# A minibinder meets a RimI-like acetylase

The binder in this series covers a mixed surface on a ribosomal protein S18 acetylase RimI-like enzyme from Bacillales: a beta strand, several helices and the loops around them. All the structures and binding effects described here come from computational prediction, and none from laboratory measurement.

Target sequence: MTIQMMRVSFGDLPRLQELSIQTFNDTFKEQNSSENMNSYLEKAFNLQQLEKEINNNSSEFYFIRFNEEIAGYIKLNINDSQSENMGNDSLEVERIYVQRHFQKYGLGKYMLNEAIKIASEQEPDHFHPLFYA

Starting binder, 93 residues: RRISYLRLRGTAPLLDPDARFIVYDIEIDLRDPDRATVRQRRSDVERRGGRDRVVREETEVYDPPRDELRTLLGRLPPLSDILADYNVDSRDR

Predicted complex (target, then binder):
């Protein structure tokens, strides 16, 4: 049983889109009409939008793998979350999603703990990749 | 160390134009290497015709030691759901 995180790159765009739509839809579809859900998914998770987000130097996406399968993802933002004039920075966790059949294995906790580690250890101008062991 | 805050903002995306829901905004101040300050804001929101109004807001503040931070976060809504592998999306940035 292995848990690994890997940085999402441009070549991963179609898989990121599929995962994002699937996890968002599974999480929120029963709370929203199908028409509103489809409209939102098309706006938020189209390839052009996700490409902009991946190419933003102030954000990074990571997949989490559970036994070599992509099970979920996290989105982290820096720099555009700076709110002060005294040199402090912030790291924002914007999205944490785990596919339904991979839930209950602690993967959300794993990703949050990695974000806390990054916020505690990372230098402010660059993301360090989350590495597989 | 230049990164001083971890921010987690979550809301259930209720896309209907008339709804009531809760928004959590959690900010973690990590400037002290031995402890953290966790500020959790809960906002009760009423949406009418696609427009949101905060009708109630409460803030809780916690000051755990660093080695207890992850345990505390696991007990806070909605983060207890994240740590049970539910999903969070921060849309209001």
């Amino acid at each position: 049983m292995t848990i690994q995180m890997m940085r999402v790159s441009f070549g991963d765009l179609p898989r990121l889109q599929e995962l994002s739509i699937q996890t968002f839809n599974d999480t929120f579809k029963e709370q929203n009409s199908s028409e509103n859900m489809n409209s939102y998914l098309e706006k938020a998770f189209n390839l052009q939008q996700l490409e902009k987000e991946i190419n933003n130097n102030s954000s990074e996406f990571y997949f989490i793998r559970f036994n070599e399968e992509i099970a979920g993802y996290i989105k982290l933002n820096i720099n555009d979350s700076q709110s002060e004039n005294m040199g402090n920075d912030s790291l924002e966790v914007e999205r944490i999603y785990v596919q339904r059949h991979f839930q209950k294995y602690g993967l959300g906790k794993y990703m949050l703990n990695e974000a806390i580690k990054i916020a505690s250890e990372q230098e402010p101008d660059h993301f360090h990749p989350l590495f597989y062991a | 160390r230049r990164i001083s805050y971890l921010r987690l903002r979550g809301t259930a995306p209720l896309l209907d134009p008339d709804a009531r829901f809760i928004v959590y905004d959690i900010e973690i101040d990590l400037r002290d290497p031995d402890r953290a300050t966790v500020r959790q804001r809960r906002s009760d929101v009423e949406r009418r015709g696609g427009r949101d109004r905060v009708v109630r807001e409460e803030t809780e503040v916690y000051d755990p030691p660093r080695d207890e931070l992850r345990t505390l976060l696991g007990r806070l809504p909605p983060l207890s759901d994240i740590l049970a592998d539910y999903n969070v999306d921060s849309r209001d940035r």

At the start, the binder's first strand forms backbone hydrogen bonds with target D89, L91 and V93, and its tail does the same with target E94 and I96. Its helices rest against the target helix carrying K109, L112 and I116. Each mutant is built from the best binder so far, the incumbent, and compared with it. Mutations carry forward only when their mutant becomes the incumbent.

## The first strand and its flanking loops

Q: For predicted binding, is L to I at position 14 an improvement or a regression?

A: Neither; it performs on par. In this binder loop, leucine rests against target Q31, whereas isoleucine only grazes target N32. The Q31 contact appears dispensable.

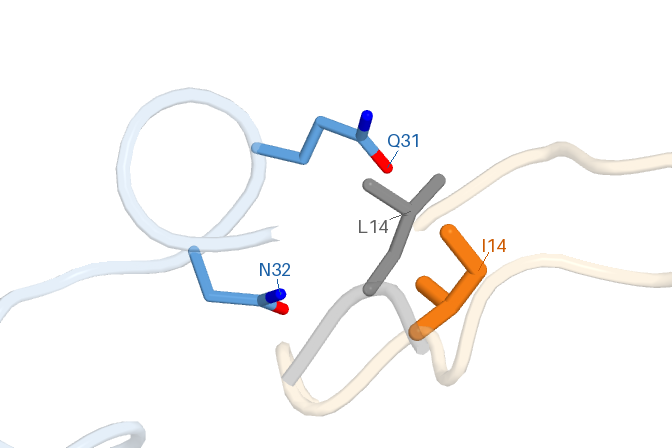
L to I at position 14, with the old side chain gray, the new one orange, and target Q31 and N32 blue. Each close-up shows one of several predicted models, with close polar atoms joined by dashes; the text goes by what most predictions agree on, which may be fewer bonds.

Q: Do R to Y at position 1 and Y to H at position 5 improve the fit?

A: No, predicted binding is about the same. The new terminal tyrosine settles against target S120, which arginine hardly reaches. On the strand, H5 loses tyrosine's backbone bonds to target D89 and L91, and the binder's tail sheds hydrogen bonds too. The contacts don't explain why this costs so little.

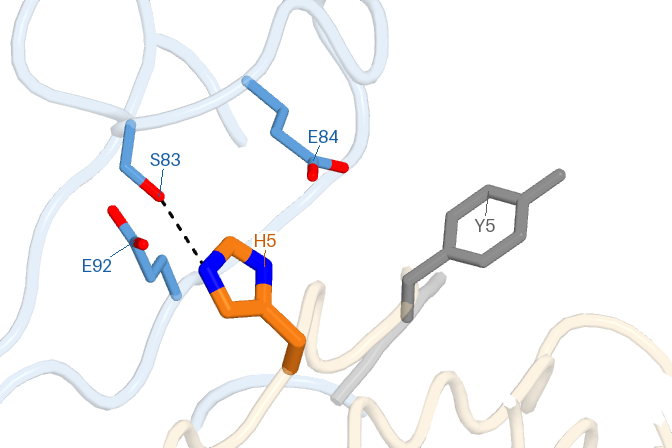
Y to H at position 5, with the old binder laid onto the new pose near target S83, E84 and E92.

Q: How does L to T at position 6 affect the favourability of binding?

A: It is essentially unaffected in the model. Leucine reaches from the strand to target V93, I116 and A119, while the smaller, more polar threonine only brushes V93. That hydrophobic packing seems expendable in this design.

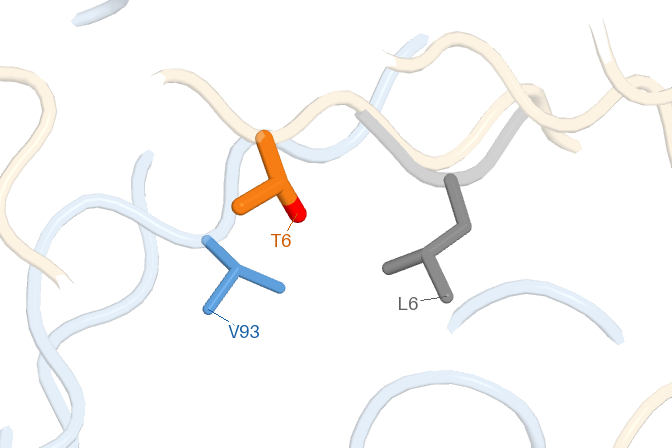
L to T at position 6 beside target V93, with the old binder overlaid on the new pose.

Q: Does I to L at position 3 help or hurt?

A: Neither, by prediction. Both isomers nestle against target S90, A119, Q122 and P124. Leucine trades target L91 for D89 and adds a backbone bond to Q122, so this loop site seems to accept either hydrophobic shape.

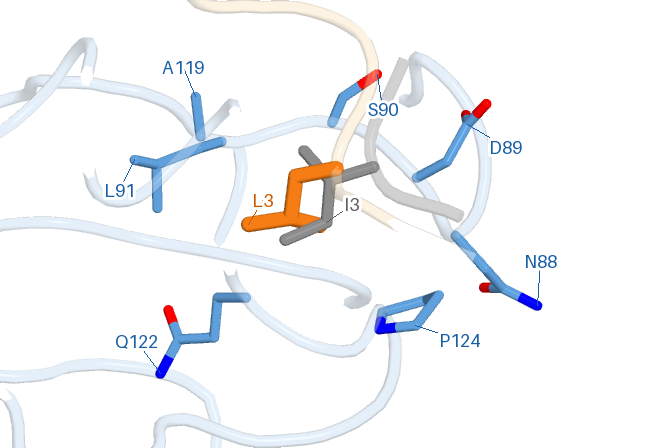
I to L at position 3, among target D89, L91, A119 and Q122.

## The tail and the amino terminus

Q: Are V to F at position 88 and S to A at position 90 together an improvement or a regression?

A: Neither; modelled binding is on par. The original tail residues form backbone bonds with target I96 and E94, while their replacements only skim that strand. The design apparently tolerates a looser tail.

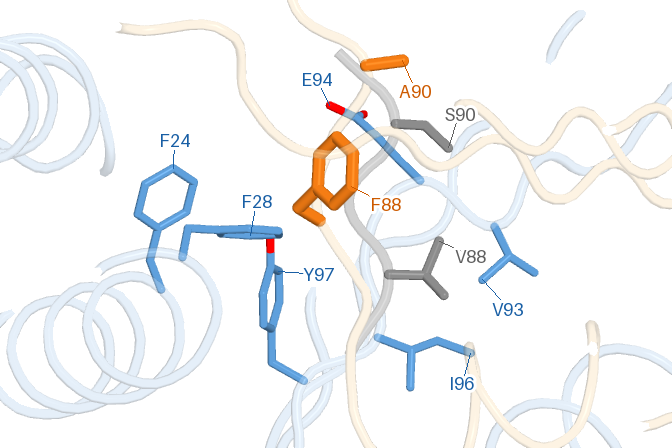
V to F at position 88 and S to A at position 90, near target E94, I96 and Y97.

Q: Does D to S at position 85 improve complementarity?

A: No, expected binding holds level. The loop aspartate leans on target Q103 and hydrogen-bonds to it through the backbone. The shorter serine keeps only a glancing contact, at no evident cost.

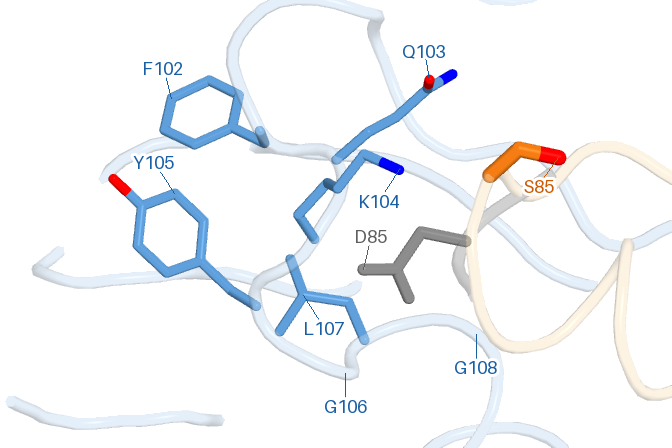
D to S at position 85, beside target F102 through G108.

Q: What does R to H at position 2 do to the favourability of binding?

A: Very little, in the prediction. Arginine lies against target P124, while histidine scarcely reaches it. Binder D89 also loses its salt bridge to target R95, suggesting that neither contact is decisive.

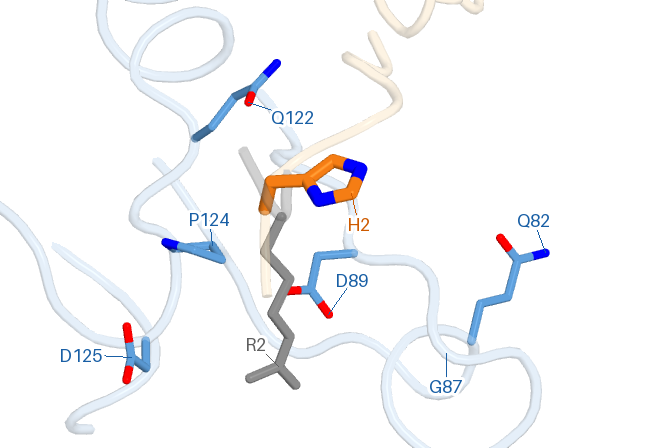
R to H at position 2, near target D89, Q122 and P124.

Q: Does S to G at position 4 help or hurt?

A: It helps predicted binding greatly, and this mutant becomes the incumbent. Either residue makes a backbone bond to target D89, so the differences lie elsewhere. Binder I3 gains target I78 and loses P124, binder L79 and I82 reach target L112, and binder Y5 and L6 give up some contact. Glycine permits backbone angles that serine disfavors, which may let the loop entering the first strand settle more comfortably.

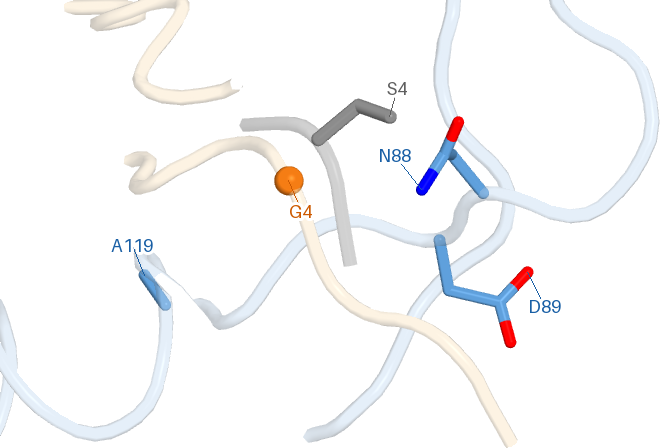
S to G at position 4, near target N88, D89 and A119.

## The binder's sheet and its surroundings

Q: Is R to E at position 66 an improvement or a regression?

A: Neither; computed binding stays level. Arginine on the binder's first helix hydrogen-bonds to target S120, and glutamate finds no lasting partner. Surface hydrogen bonds compete with water, which may be why this one matters little.

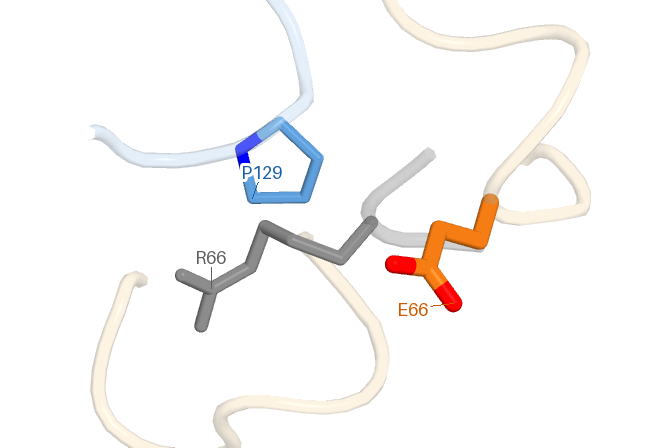
R to E at position 66 near target P129, with the old binder overlaid on the new pose.

Q: Does L to D at position 8 improve the fit at the interface?

A: No, predicted binding worsens. The strand leucine sits against target V93, whereas aspartate makes no stable contact, and the binder shifts. A charge is probably costly beside this nonpolar side chain.

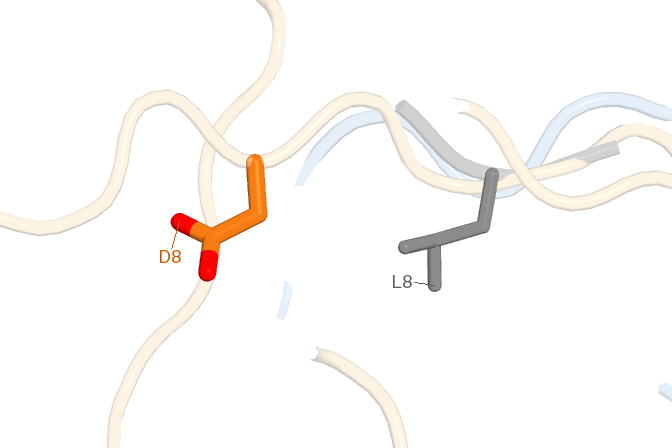
L to D at position 8, with the old binder laid onto the new pose.

Q: How do L to G at position 8 and I to Y at position 26 affect the favourability of binding?

A: It goes up in the model, and both mutations join the incumbent. Glycine gives up leucine's packing and only grazes target V93. Tyrosine on the second strand also brushes V93, where isoleucine has no lasting contact. Meanwhile binder L6 regains target I116, and binder R7 adds contacts with target N79 and S90. Redistributing bulk may seat the first strand better, but neither mutation can be credited alone.

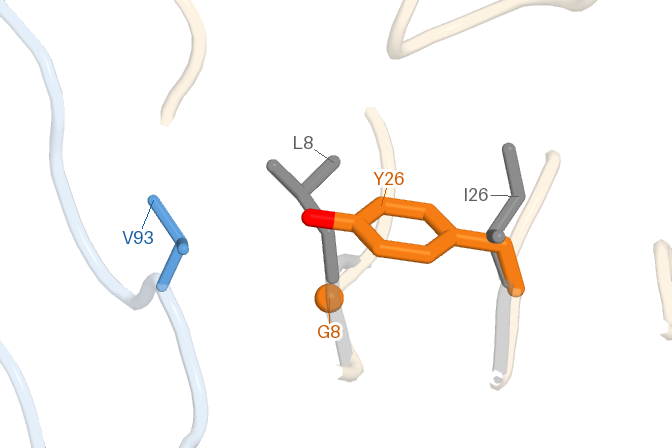
L to G at position 8 and I to Y at position 26, beside target V93.

Q: Does R to P at position 31 help or hurt?

A: It hurts predicted binding badly. The loop arginine only skims target E84 and N88, and proline holds no contact. Yet the binder shifts, and its R1 and R2 lose their bonds to target D89. Proline's rigid backbone may reshape the loop and disturb its neighbors.

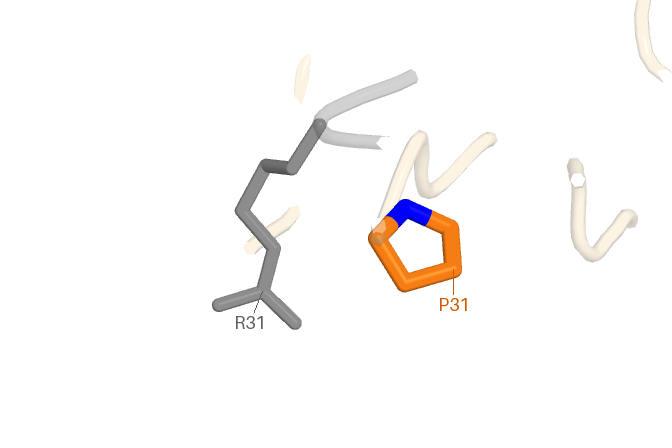
R to P at position 31, with the old binder overlaid on the new pose.

Q: Is the mutant with G to L at position 8 and E to F at position 27 an improvement or a regression?

A: A large predicted regression. The restored leucine fails to recover its contact with target V93. On the second strand, phenylalanine meets target M86 but cannot make glutamate's hydrogen bonds to target S81 and S83. Leucine might also crowd binder Y26, so either mutation could be responsible.

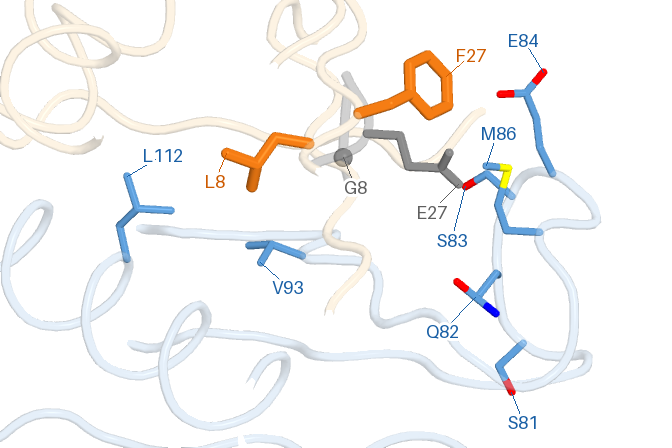
G to L at position 8 and E to F at position 27, with target S81, S83, M86 and V93.

Q: Do R to S at position 7 and L to Y at position 83 improve complementarity?

A: No, modelled binding worsens sharply. Binder R7 makes backbone bonds to target L91 and V93, a hydrogen bond to S90 and a salt bridge to E92, and serine keeps none of them. On the second helix, tyrosine retains leucine's contacts with target K109 and L112 and adds a hydrogen bond to N113. Losing arginine is the likelier cause, though it is not tested alone.

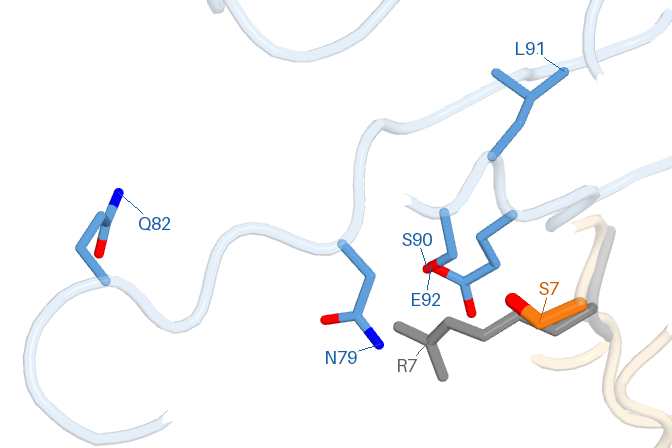
R to S at position 7, facing target N79, S90, L91 and E92.

## The helical face

Q: How does R to Y at position 70 affect the favourability of binding?

A: It is predicted to rise, making this mutant the incumbent. Arginine on the first helix puts a positive charge beside target K109. Tyrosine lies against target K109, N113 and I116 and hydrogen-bonds to N113. The neutral ring plausibly relieves repulsion while covering more of the target helix.

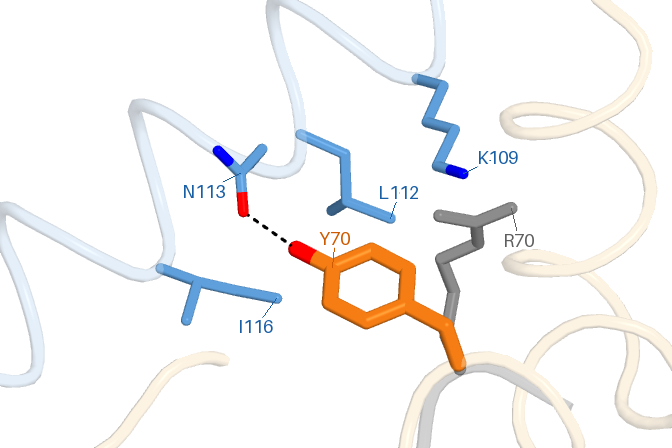
R to Y at position 70, against target K109, L112, N113 and I116.

Q: Do Y to R at position 70 and V to F at position 88 help or hurt?

A: They hurt computed binding severely. Arginine gives up tyrosine's contacts and hardly reaches target N113. Phenylalanine keeps valine's backbone bond to target I96, but its packing moves from I96 to V93. Undoing Y70 probably explains part of the drop. F88 is tolerated alongside A90 in an earlier design, so its share here is uncertain.

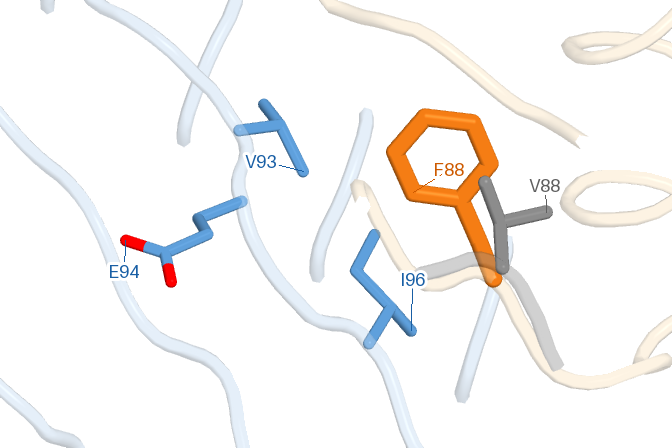
V to F at position 88, beside target V93, E94 and I96.

Q: Is L to P at position 79 an improvement or a regression?

A: A steep regression in predicted binding. Leucine on the second helix presses against target L112. Proline loses that contact, and the binder moves. Lacking an amide hydrogen, proline may disrupt the helix as well as its hydrophobic packing.

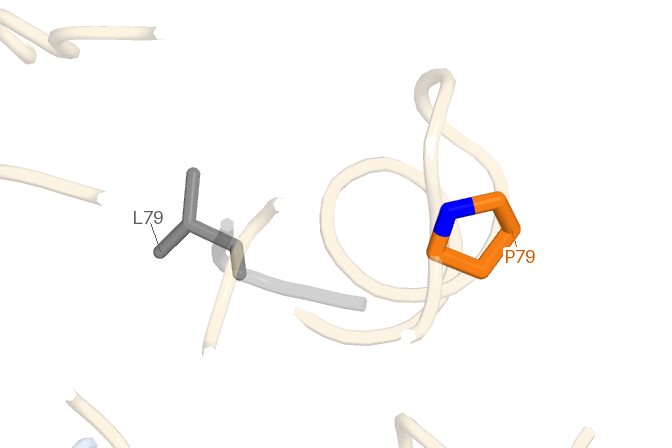
L to P at position 79, with the old binder laid onto the new pose.

## Acidic residues on the second strand and tail

Q: Does E to N at position 27 improve the fit?

A: No, expected binding is far worse. Glutamate has no stable target contact in this incumbent, and asparagine merely brushes target M86, so direct contacts don't explain the drop. Farther away, binder I3 loses target I78 and binder G4 its bond to target D89. The F27 mutant shows these losses too, hinting that glutamate helps position the binder indirectly.

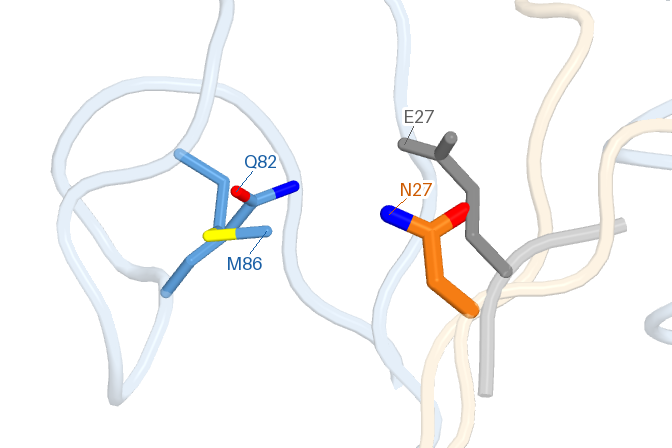
E to N at position 27, near target Q82 and M86.

Q: How does D to F at position 89 affect the favourability of binding?

A: It is about unchanged in the model. The tail aspartate lies against target R95 and hydrogen-bonds to Y97. Phenylalanine instead joins the target's aromatic F24, F28 and Y40, apparently an even trade of polar contacts for nonpolar ones.

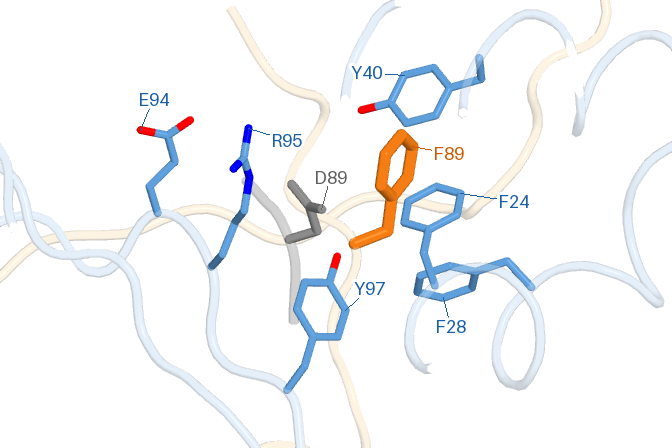
D to F at position 89, among target F24, F28, Y40, R95 and Y97.

## The whole interface

The best design carries S to G at position 4, L to G at position 8, I to Y at position 26 and R to Y at position 70. It is predicted to bind far better than the start, with a confidently modelled interface.

Its sequence: RRIGYLRGRGTAPLLDPDARFIVYDYEIDLRDPDRATVRQRRSDVERRGGRDRVVREETEVYDPPRDELYTLLGRLPPLSDILADYNVDSRDR

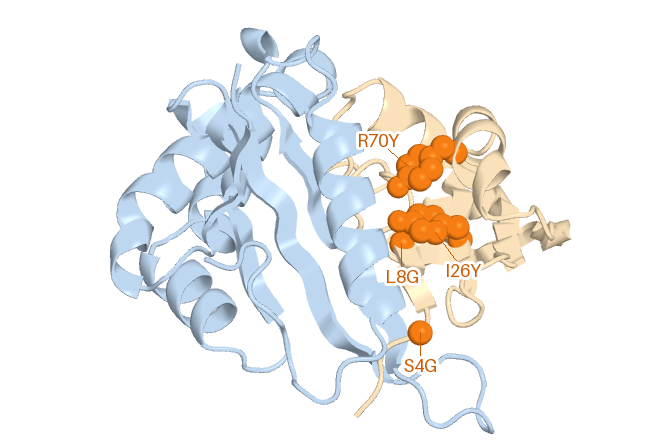
The final complex, with the target pale blue, the binder pale orange and side chains that differ from the start as orange spheres.

The predictions favor a binder that pairs its backbone with the target from D89 to I96, using its amino-terminal stretch and its tail. On the binder, they favor glycine at position 4, arginine at 7 opposite target E92, and G8 together with Y26. Hydrophobic I3 and L6 pack alongside, though both sites tolerate a substitution in the starting design.

Against the target helix, the preferred surface is uncharged and mostly nonpolar. Binder Y70 covers target K109, N113 and I116, while binder L79, I82 and L83 gather around target L112. Binder positions 14, 66, 85 and 89 look more forgiving.

The predictions argue against aspartate at binder position 8, arginine at 70, and proline at 31 or 79. They also favor keeping binder E27, which appears to matter even without a stable contact of its own.